# An antibody Fv against a Chloroflexota DUF503 protein

The target, a DUF503 domain-containing protein from a Chloroflexota bacterium: MFVACLRLTLAMPENESLKGKRAVVHRLRDRVRQRFPVAVAEIESLDDRRLATIGVACVSNNAAHGHAVLMSIRDFVEDLRLDAELRDVETESLQAF

The starting antibody Fv: VH: EVQLQESGAELVRPGTSVKMSCKAAGYTFTDSTVGWVKQRPGHGLEWIGDINLSDGEINYNEKFKGKATLTADTSSSTAYMQLSSLTSEDSALYYCARSYIPGFKIFDYWGQGTLVTVSA VL: DIVMTQSPASLSASVGETVTITCRASENVGSFLTWYQQKQGKSPQLLVYNALLLAEGVPSRFSGSGSGTQFSLKINSLQPEDFGSYYCQHDKNGRSTFGTGTKLEIK

The site is largely helical, taking in R31, Q34 and R35 in one stretch and H65, A68, V69, S72, D75, F76 and D79 in another. F36, P37, L80 and R81 lie in adjoining loops. Antibody residues are labeled heavy or light and numbered sequentially along each chain, and unlabeled residues belong to the target.

All structures and binding effects here are computed rather than measured, and they may be mistaken. Each variant is compared with the working design, the best so far, which at first is the starting Fv.

## The surroundings of R35 and P37

The first variant is heavy P102->Y, in CDR-H3, where the proline only grazes R31. Once this substitution is in the sequence, predicted affinity is much lower. The variant has no reliable placement on the target. Proline restricts the backbone, so it may shape the loop in a way that tyrosine cannot, or the larger ring may simply not fit.

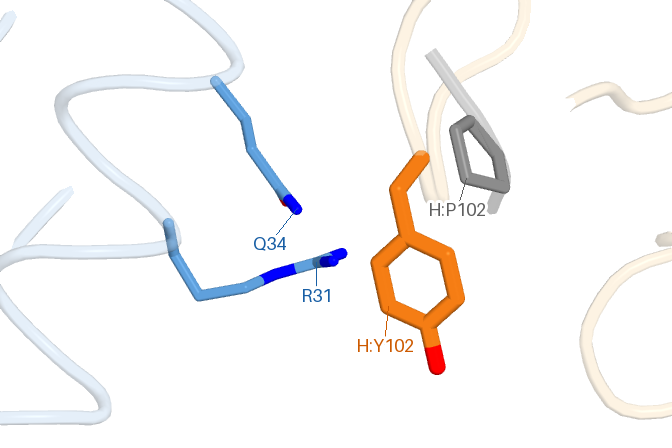
Heavy P102->Y is overlaid on the earlier pose near R31 and Q34, with the old side chain in gray, the new one in orange and target residues in blue. These views use one predicted model apiece and draw its polar contacts as dashes; the discussion ignores those that don't recur across predictions.

Light Y49->V replaces a framework tyrosine that brushes R35 and P37. Honestly, this variant looks like a wash in the prediction, and it is not kept. The valine makes no persistent contact with the target, which suggests that the ring contributes little here.

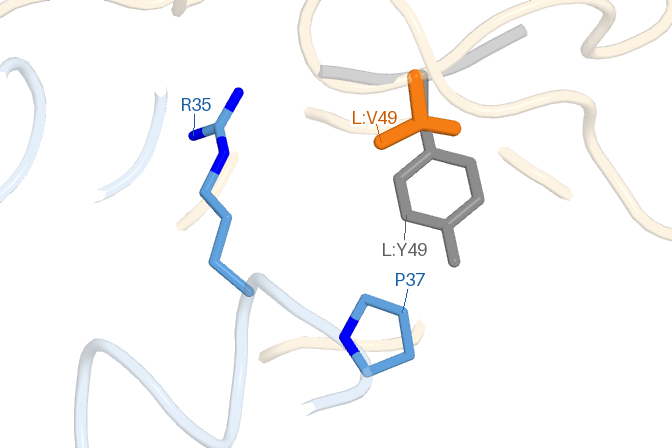
Light Y49->V is shown with R35 and P37.

Light D91->H changes the CDR-L3 aspartate that forms a salt bridge with R35. In terms of predicted binding, it is a large step backward from the working design. No dependable pose emerges. Histidine is bulkier and lacks the negative charge, so the likely cost is leaving the arginine without its partner.

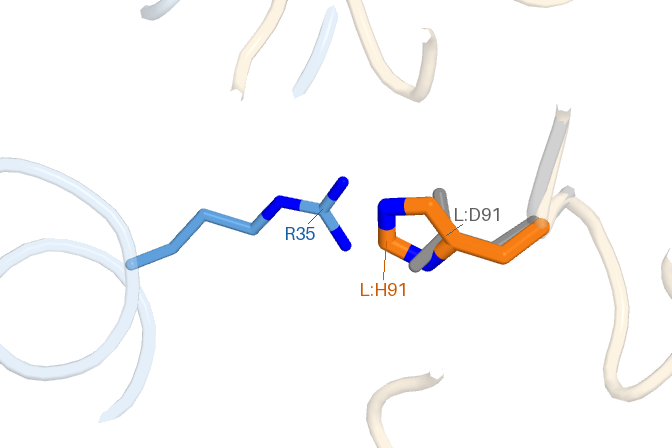
Light D91->H is overlaid on the earlier pose beside R35.

The next variant is heavy I101->L + light F32->Y + light L52->M + light D91->N. Heavy I101 rests against Q34 and R35, light F32 against R35, F76 and D79, and light L52 against A68 and V69, while light D91 supplies the salt bridge. With these in place, predicted binding falls steeply. The binding geometry becomes uncertain. Losing the charge at light 91 would fit the histidine result, but any of the other substitutions could share the blame.

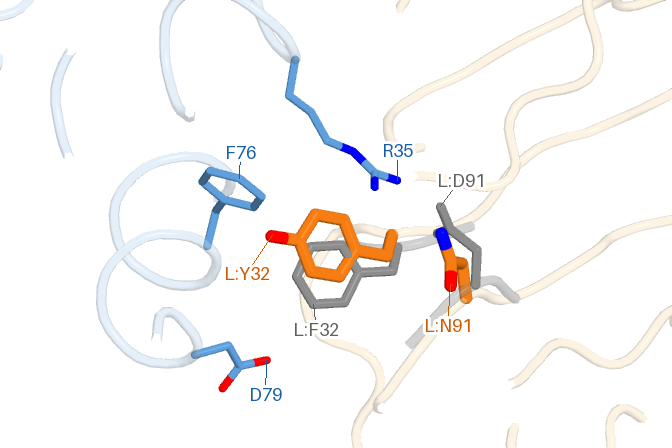
Light F32->Y and light D91->N are overlaid on the earlier pose with R35, F76 and D79.

Light L53->T alters the CDR-L2 leucine that lies against P37. When it is modeled, the complex is strongly destabilized, and the Fv finds no convincing position. Threonine is shorter and more polar, and probably covers the nonpolar proline ring less well.

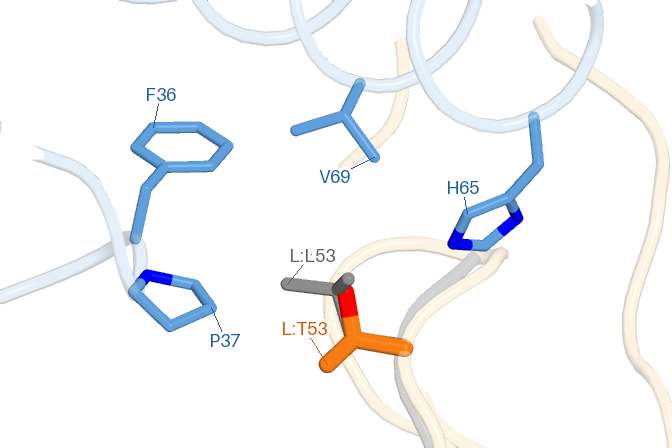
Light L53->T is shown among F36, P37, H65 and V69.

## CDR-H3 and the neighboring light-chain loops

Heavy I106->Y puts an aromatic ring where an isoleucine packs against R35. Once the tyrosine is in, affinity is expected to be far lower. There is no trustworthy pose to inspect, but crowding is plausible, since both antibody chains already gather around this arginine.

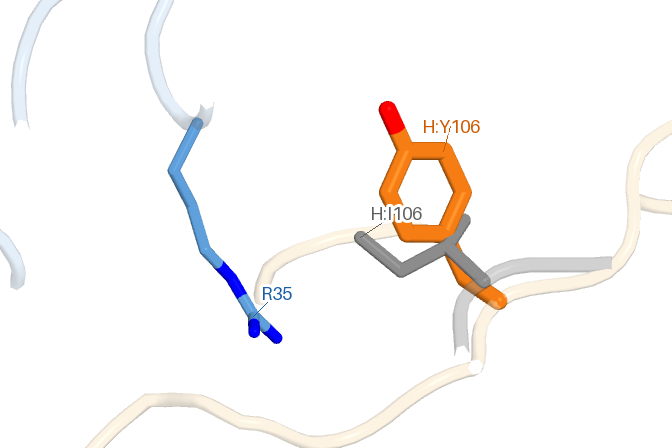
Heavy I106->Y is overlaid on the earlier pose next to R35.

Heavy F104->Q + heavy I106->Y combines that tyrosine with the replacement of a phenylalanine touching R31, R35 and F76. The pair looks like a step backward in the prediction. Its placement is also unresolved. The tyrosine alone could account for the loss, so this says little about glutamine beyond its failure to restore predicted binding.

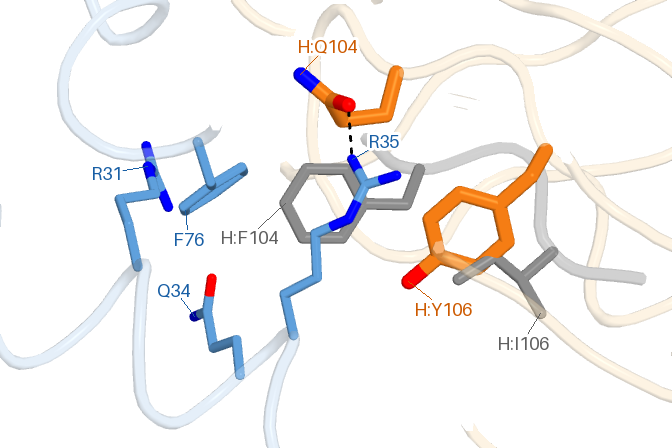
Heavy F104->Q and heavy I106->Y are shown with R31, Q34, R35 and F76.

Light L53->I swaps the leucine on P37 for its isomer. For predicted binding, this is neither a gain nor a loss, and the leucine stays. Isoleucine keeps the P37 contact and also reaches F36 and V69, with no evident benefit. It branches near the backbone just as threonine does, so threonine's trouble is more likely its size or polarity.

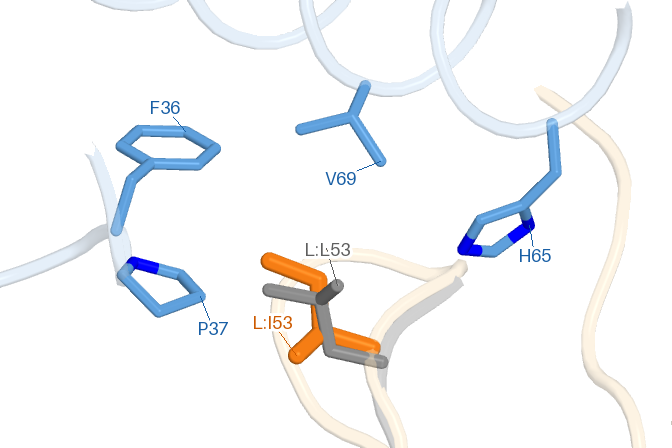
Light L53->I is shown among F36, P37, H65 and V69.

Heavy F104->Y + light N93->S adds a hydroxyl to the ring contacting R31, R35 and F76, and shortens a CDR-L3 residue with no lasting target contact. With both in place, computed binding stays about level, and the working design is unchanged. The tyrosine packs only on R35, heavy I106 loses its contact with that arginine, and the serine stays free of the target. The thinner contacts do not explain the level result, though an aromatic alternative at heavy 104 appears acceptable.

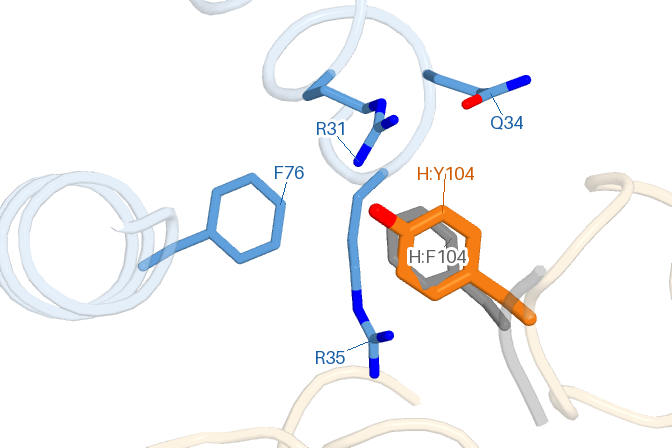
Heavy F104->Y is shown with R31, Q34, R35 and F76.

Heavy F104->M exchanges the same phenylalanine for a flexible, nonpolar chain. When it is modeled, the complex is greatly destabilized and has no well-defined pose. Set beside the tyrosine result, this suggests that hydrophobicity is not enough, and that the position needs a flat, rigid ring near F76 and the arginines.

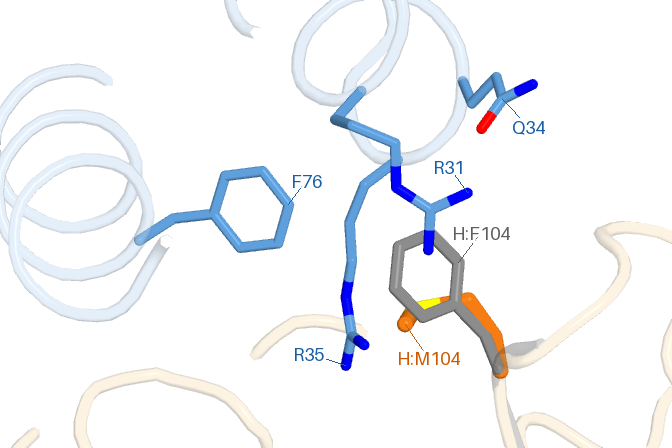
Heavy F104->M is overlaid on the earlier pose with R31, Q34, R35 and F76.

Heavy I101->V + light S31->N + light Y49->L + light L53->R comes next. Heavy I101 contacts Q34 and R35, light S31 sits against S72, light Y49 skims R35 and P37, and light L53 covers P37. Once all are in the sequence, predicted affinity is much lower, and no credible pose remains. A charged arginine on the nonpolar P37 patch is a reasonable suspect, given the threonine result, but it is not tested alone.

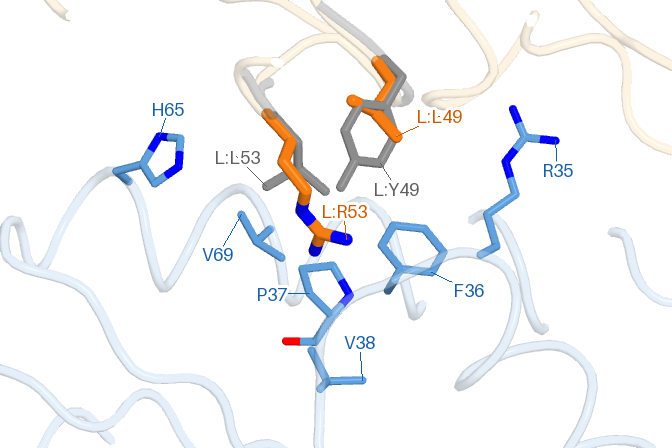
Light L53->R and light Y49->L are overlaid on the earlier pose near R35, F36, P37 and V69.

## The face spanning Q34 and D79

Heavy V34->M + heavy I101->V + heavy F104->Y + light N93->S revisits several positions. Heavy V34, in CDR-H1, and light N93 have no regular contact with the target. Heavy I101 lies on Q34 and R35, and heavy F104 on R31, R35 and F76. This variant looks like an improvement in the prediction, and it becomes the working design with all four substitutions.

Heavy V101 and heavy Y104 keep their predecessors' contacts, and heavy M34 does not engage the target. Light S93 now hydrogen-bonds to D79, while light K92 loses its salt bridge to that residue. The tyrosine and serine were neutral as a pair, so the gain seems to need the methionine, the valine or both, perhaps through a small shift in how the loops sit.

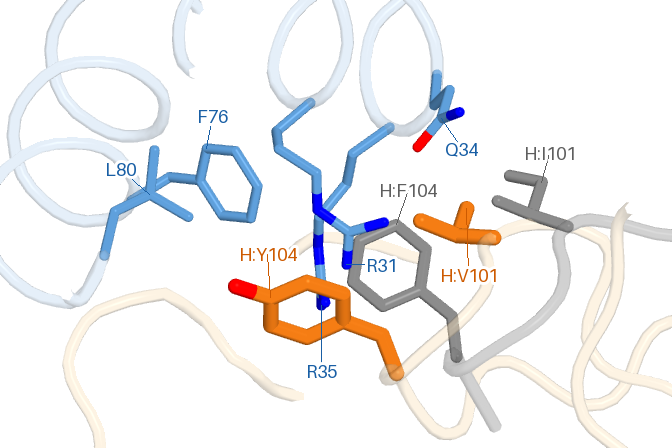
Heavy F104->Y and heavy I101->V are shown with R31, Q34, R35, F76 and L80.

Heavy Y100->K + heavy I106->L replaces a CDR-H3 tyrosine that lightly touches Q34 and R35, along with the isoleucine on R35. In terms of predicted binding, it is a large improvement over the working design, and both substitutions are carried forward.

The lysine only brushes Q34 and the leucine still packs on R35, so the main differences lie elsewhere. Heavy D31 gains a hydrogen bond to Q34. Heavy Y104 leaves R31 and R35 and hydrogen-bonds to D79, while heavy P102 trades a backbone hydrogen bond to R31 for packing against it. CDR-H3 appears to settle into a better fit, though neither substitution can be credited separately.

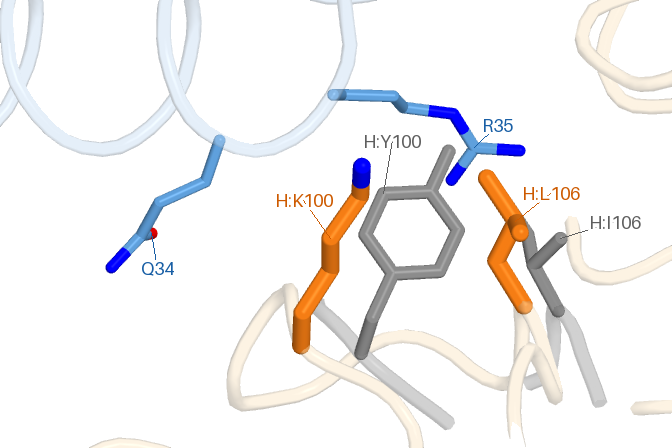
Heavy I106->L and heavy Y100->K are shown with Q34 and R35.

## The two sides of the interface

Heavy V101->N + heavy L106->Y + light L52->I + light L53->F changes both CDR-H3 and CDR-L2. Heavy V101 now touches Q34, R35 and F76, and heavy L106 touches R35. Light L52 packs on H65, A68 and V69, with a backbone hydrogen bond to H65, and light L53 lies on P37 and V69. With this set in place, predicted binding falls sharply. The pose cannot be determined with confidence. Tyrosine at heavy 106 was already costly alone and may be again, which leaves the effects of the others unknown.

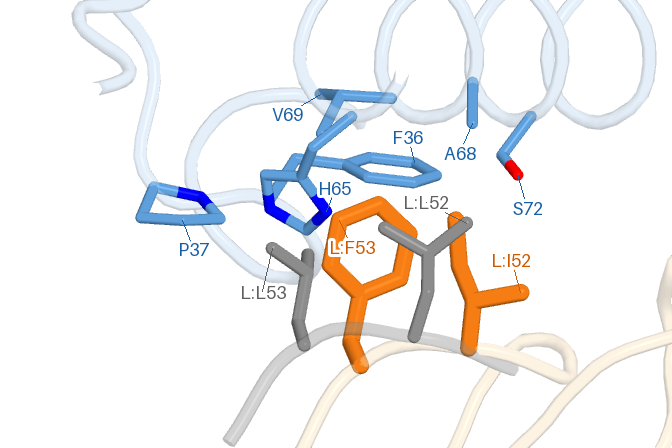
Light L52->I and light L53->F are shown with F36, P37, H65, A68, V69 and S72.

Heavy K105->A trims a CDR-H3 lysine that has no sustained contact with the target. When it is modeled, the complex is stabilized, and the alanine joins the working design. It makes no steady contact either, so the effect is presumably indirect. Removing a positive charge from a loop facing R31 and R35 may ease repulsion, or alanine may suit the loop's shape. Charge cannot be a general rule here, since the previous gain introduced a lysine at heavy 100.

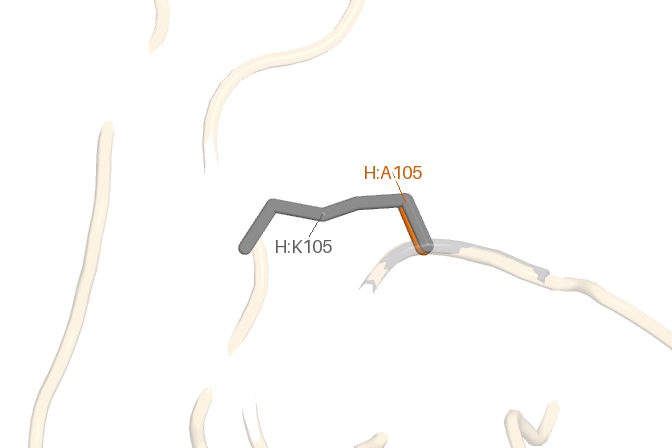
Heavy K105->A is shown, with no target residue close enough to be drawn.

Heavy L106->M + light F32->Y alters the leucine on R35 and the CDR-L1 ring spanning R35, D75, F76 and D79. Once these are in the sequence, predicted affinity is lower, and neither is kept. The methionine still contacts R35, and light Y49 picks up P37. The new tyrosine hydrogen-bonds to D79 but leaves D75. Meanwhile, heavy Y104 loses its hydrogen bond to the D79 backbone and its packing on L80, and light S31 no longer packs on S72. The added hydroxyl may disturb an existing arrangement around D79, although the methionine could also be responsible.

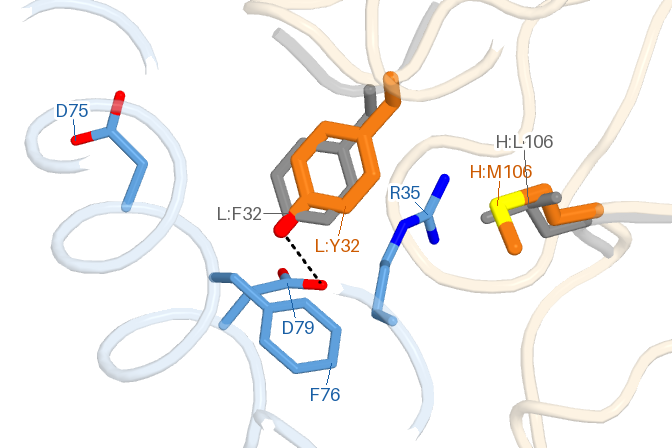
Light F32->Y and heavy L106->M are shown with R35, D75, F76 and D79.

## The assembled interface

The best design overall carries heavy V34->M + heavy Y100->K + heavy I101->V + heavy F104->Y + heavy K105->A + heavy I106->L + light N93->S. It is predicted to bind far better than the starting Fv, and its interface is modeled with confidence.

Its sequence: VH: EVQLQESGAELVRPGTSVKMSCKAAGYTFTDSTMGWVKQRPGHGLEWIGDINLSDGEINYNEKFKGKATLTADTSSSTAYMQLSSLTSEDSALYYCARSKVPGYALFDYWGQGTLVTVSA VL: DIVMTQSPASLSASVGETVTITCRASENVGSFLTWYQQKQGKSPQLLVYNALLLAEGVPSRFSGSGSGTQFSLKINSLQPEDFGSYYCQHDKSGRSTFGTGTKLEIK

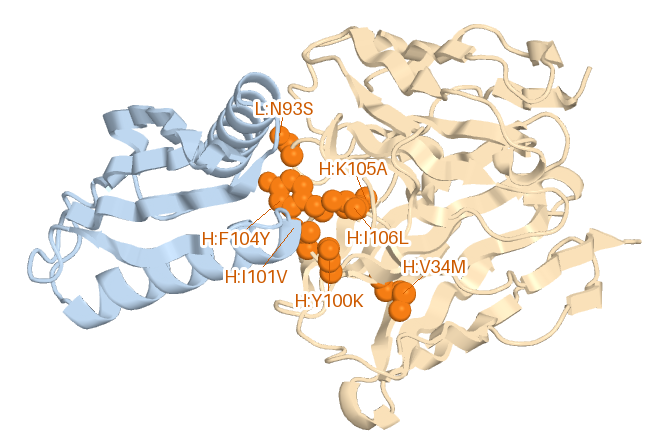
The whole final complex has the target in pale blue, the Fv in pale orange and the side chains that differ from the start as orange spheres.

## What the target asks of a binder

The predictions favor an interface built around R35. Light D91 supplies a negative charge, light N50 hydrogen-bonds to the arginine and its backbone, and heavy V101, heavy L106 and light F32 pack around it. Heavy 106 suits a branched aliphatic residue, with leucine in the best design.

The F76 and D79 face favors aromatic rings at heavy 104 and light 32, with heavy Y104 and light S93 hydrogen-bonding to D79. P37 favors leucine or isoleucine at light 53, and heavy 102 does best as proline beside R31 and Q34. Further out, the final model pairs heavy D31 with Q34, heavy E57 with R81, light S31 with S72, and light L52 with H65 and A68, though none of these contacts is tested alone.

The predictions argue against neutralizing light D91, putting tyrosine at heavy 102 or 106, removing the ring at heavy 104, or placing a polar residue on P37. Added contacts do not guarantee a predicted gain, and CDR-H3 positions that make little or no contact deserve attention, as alanine at heavy 105 shows.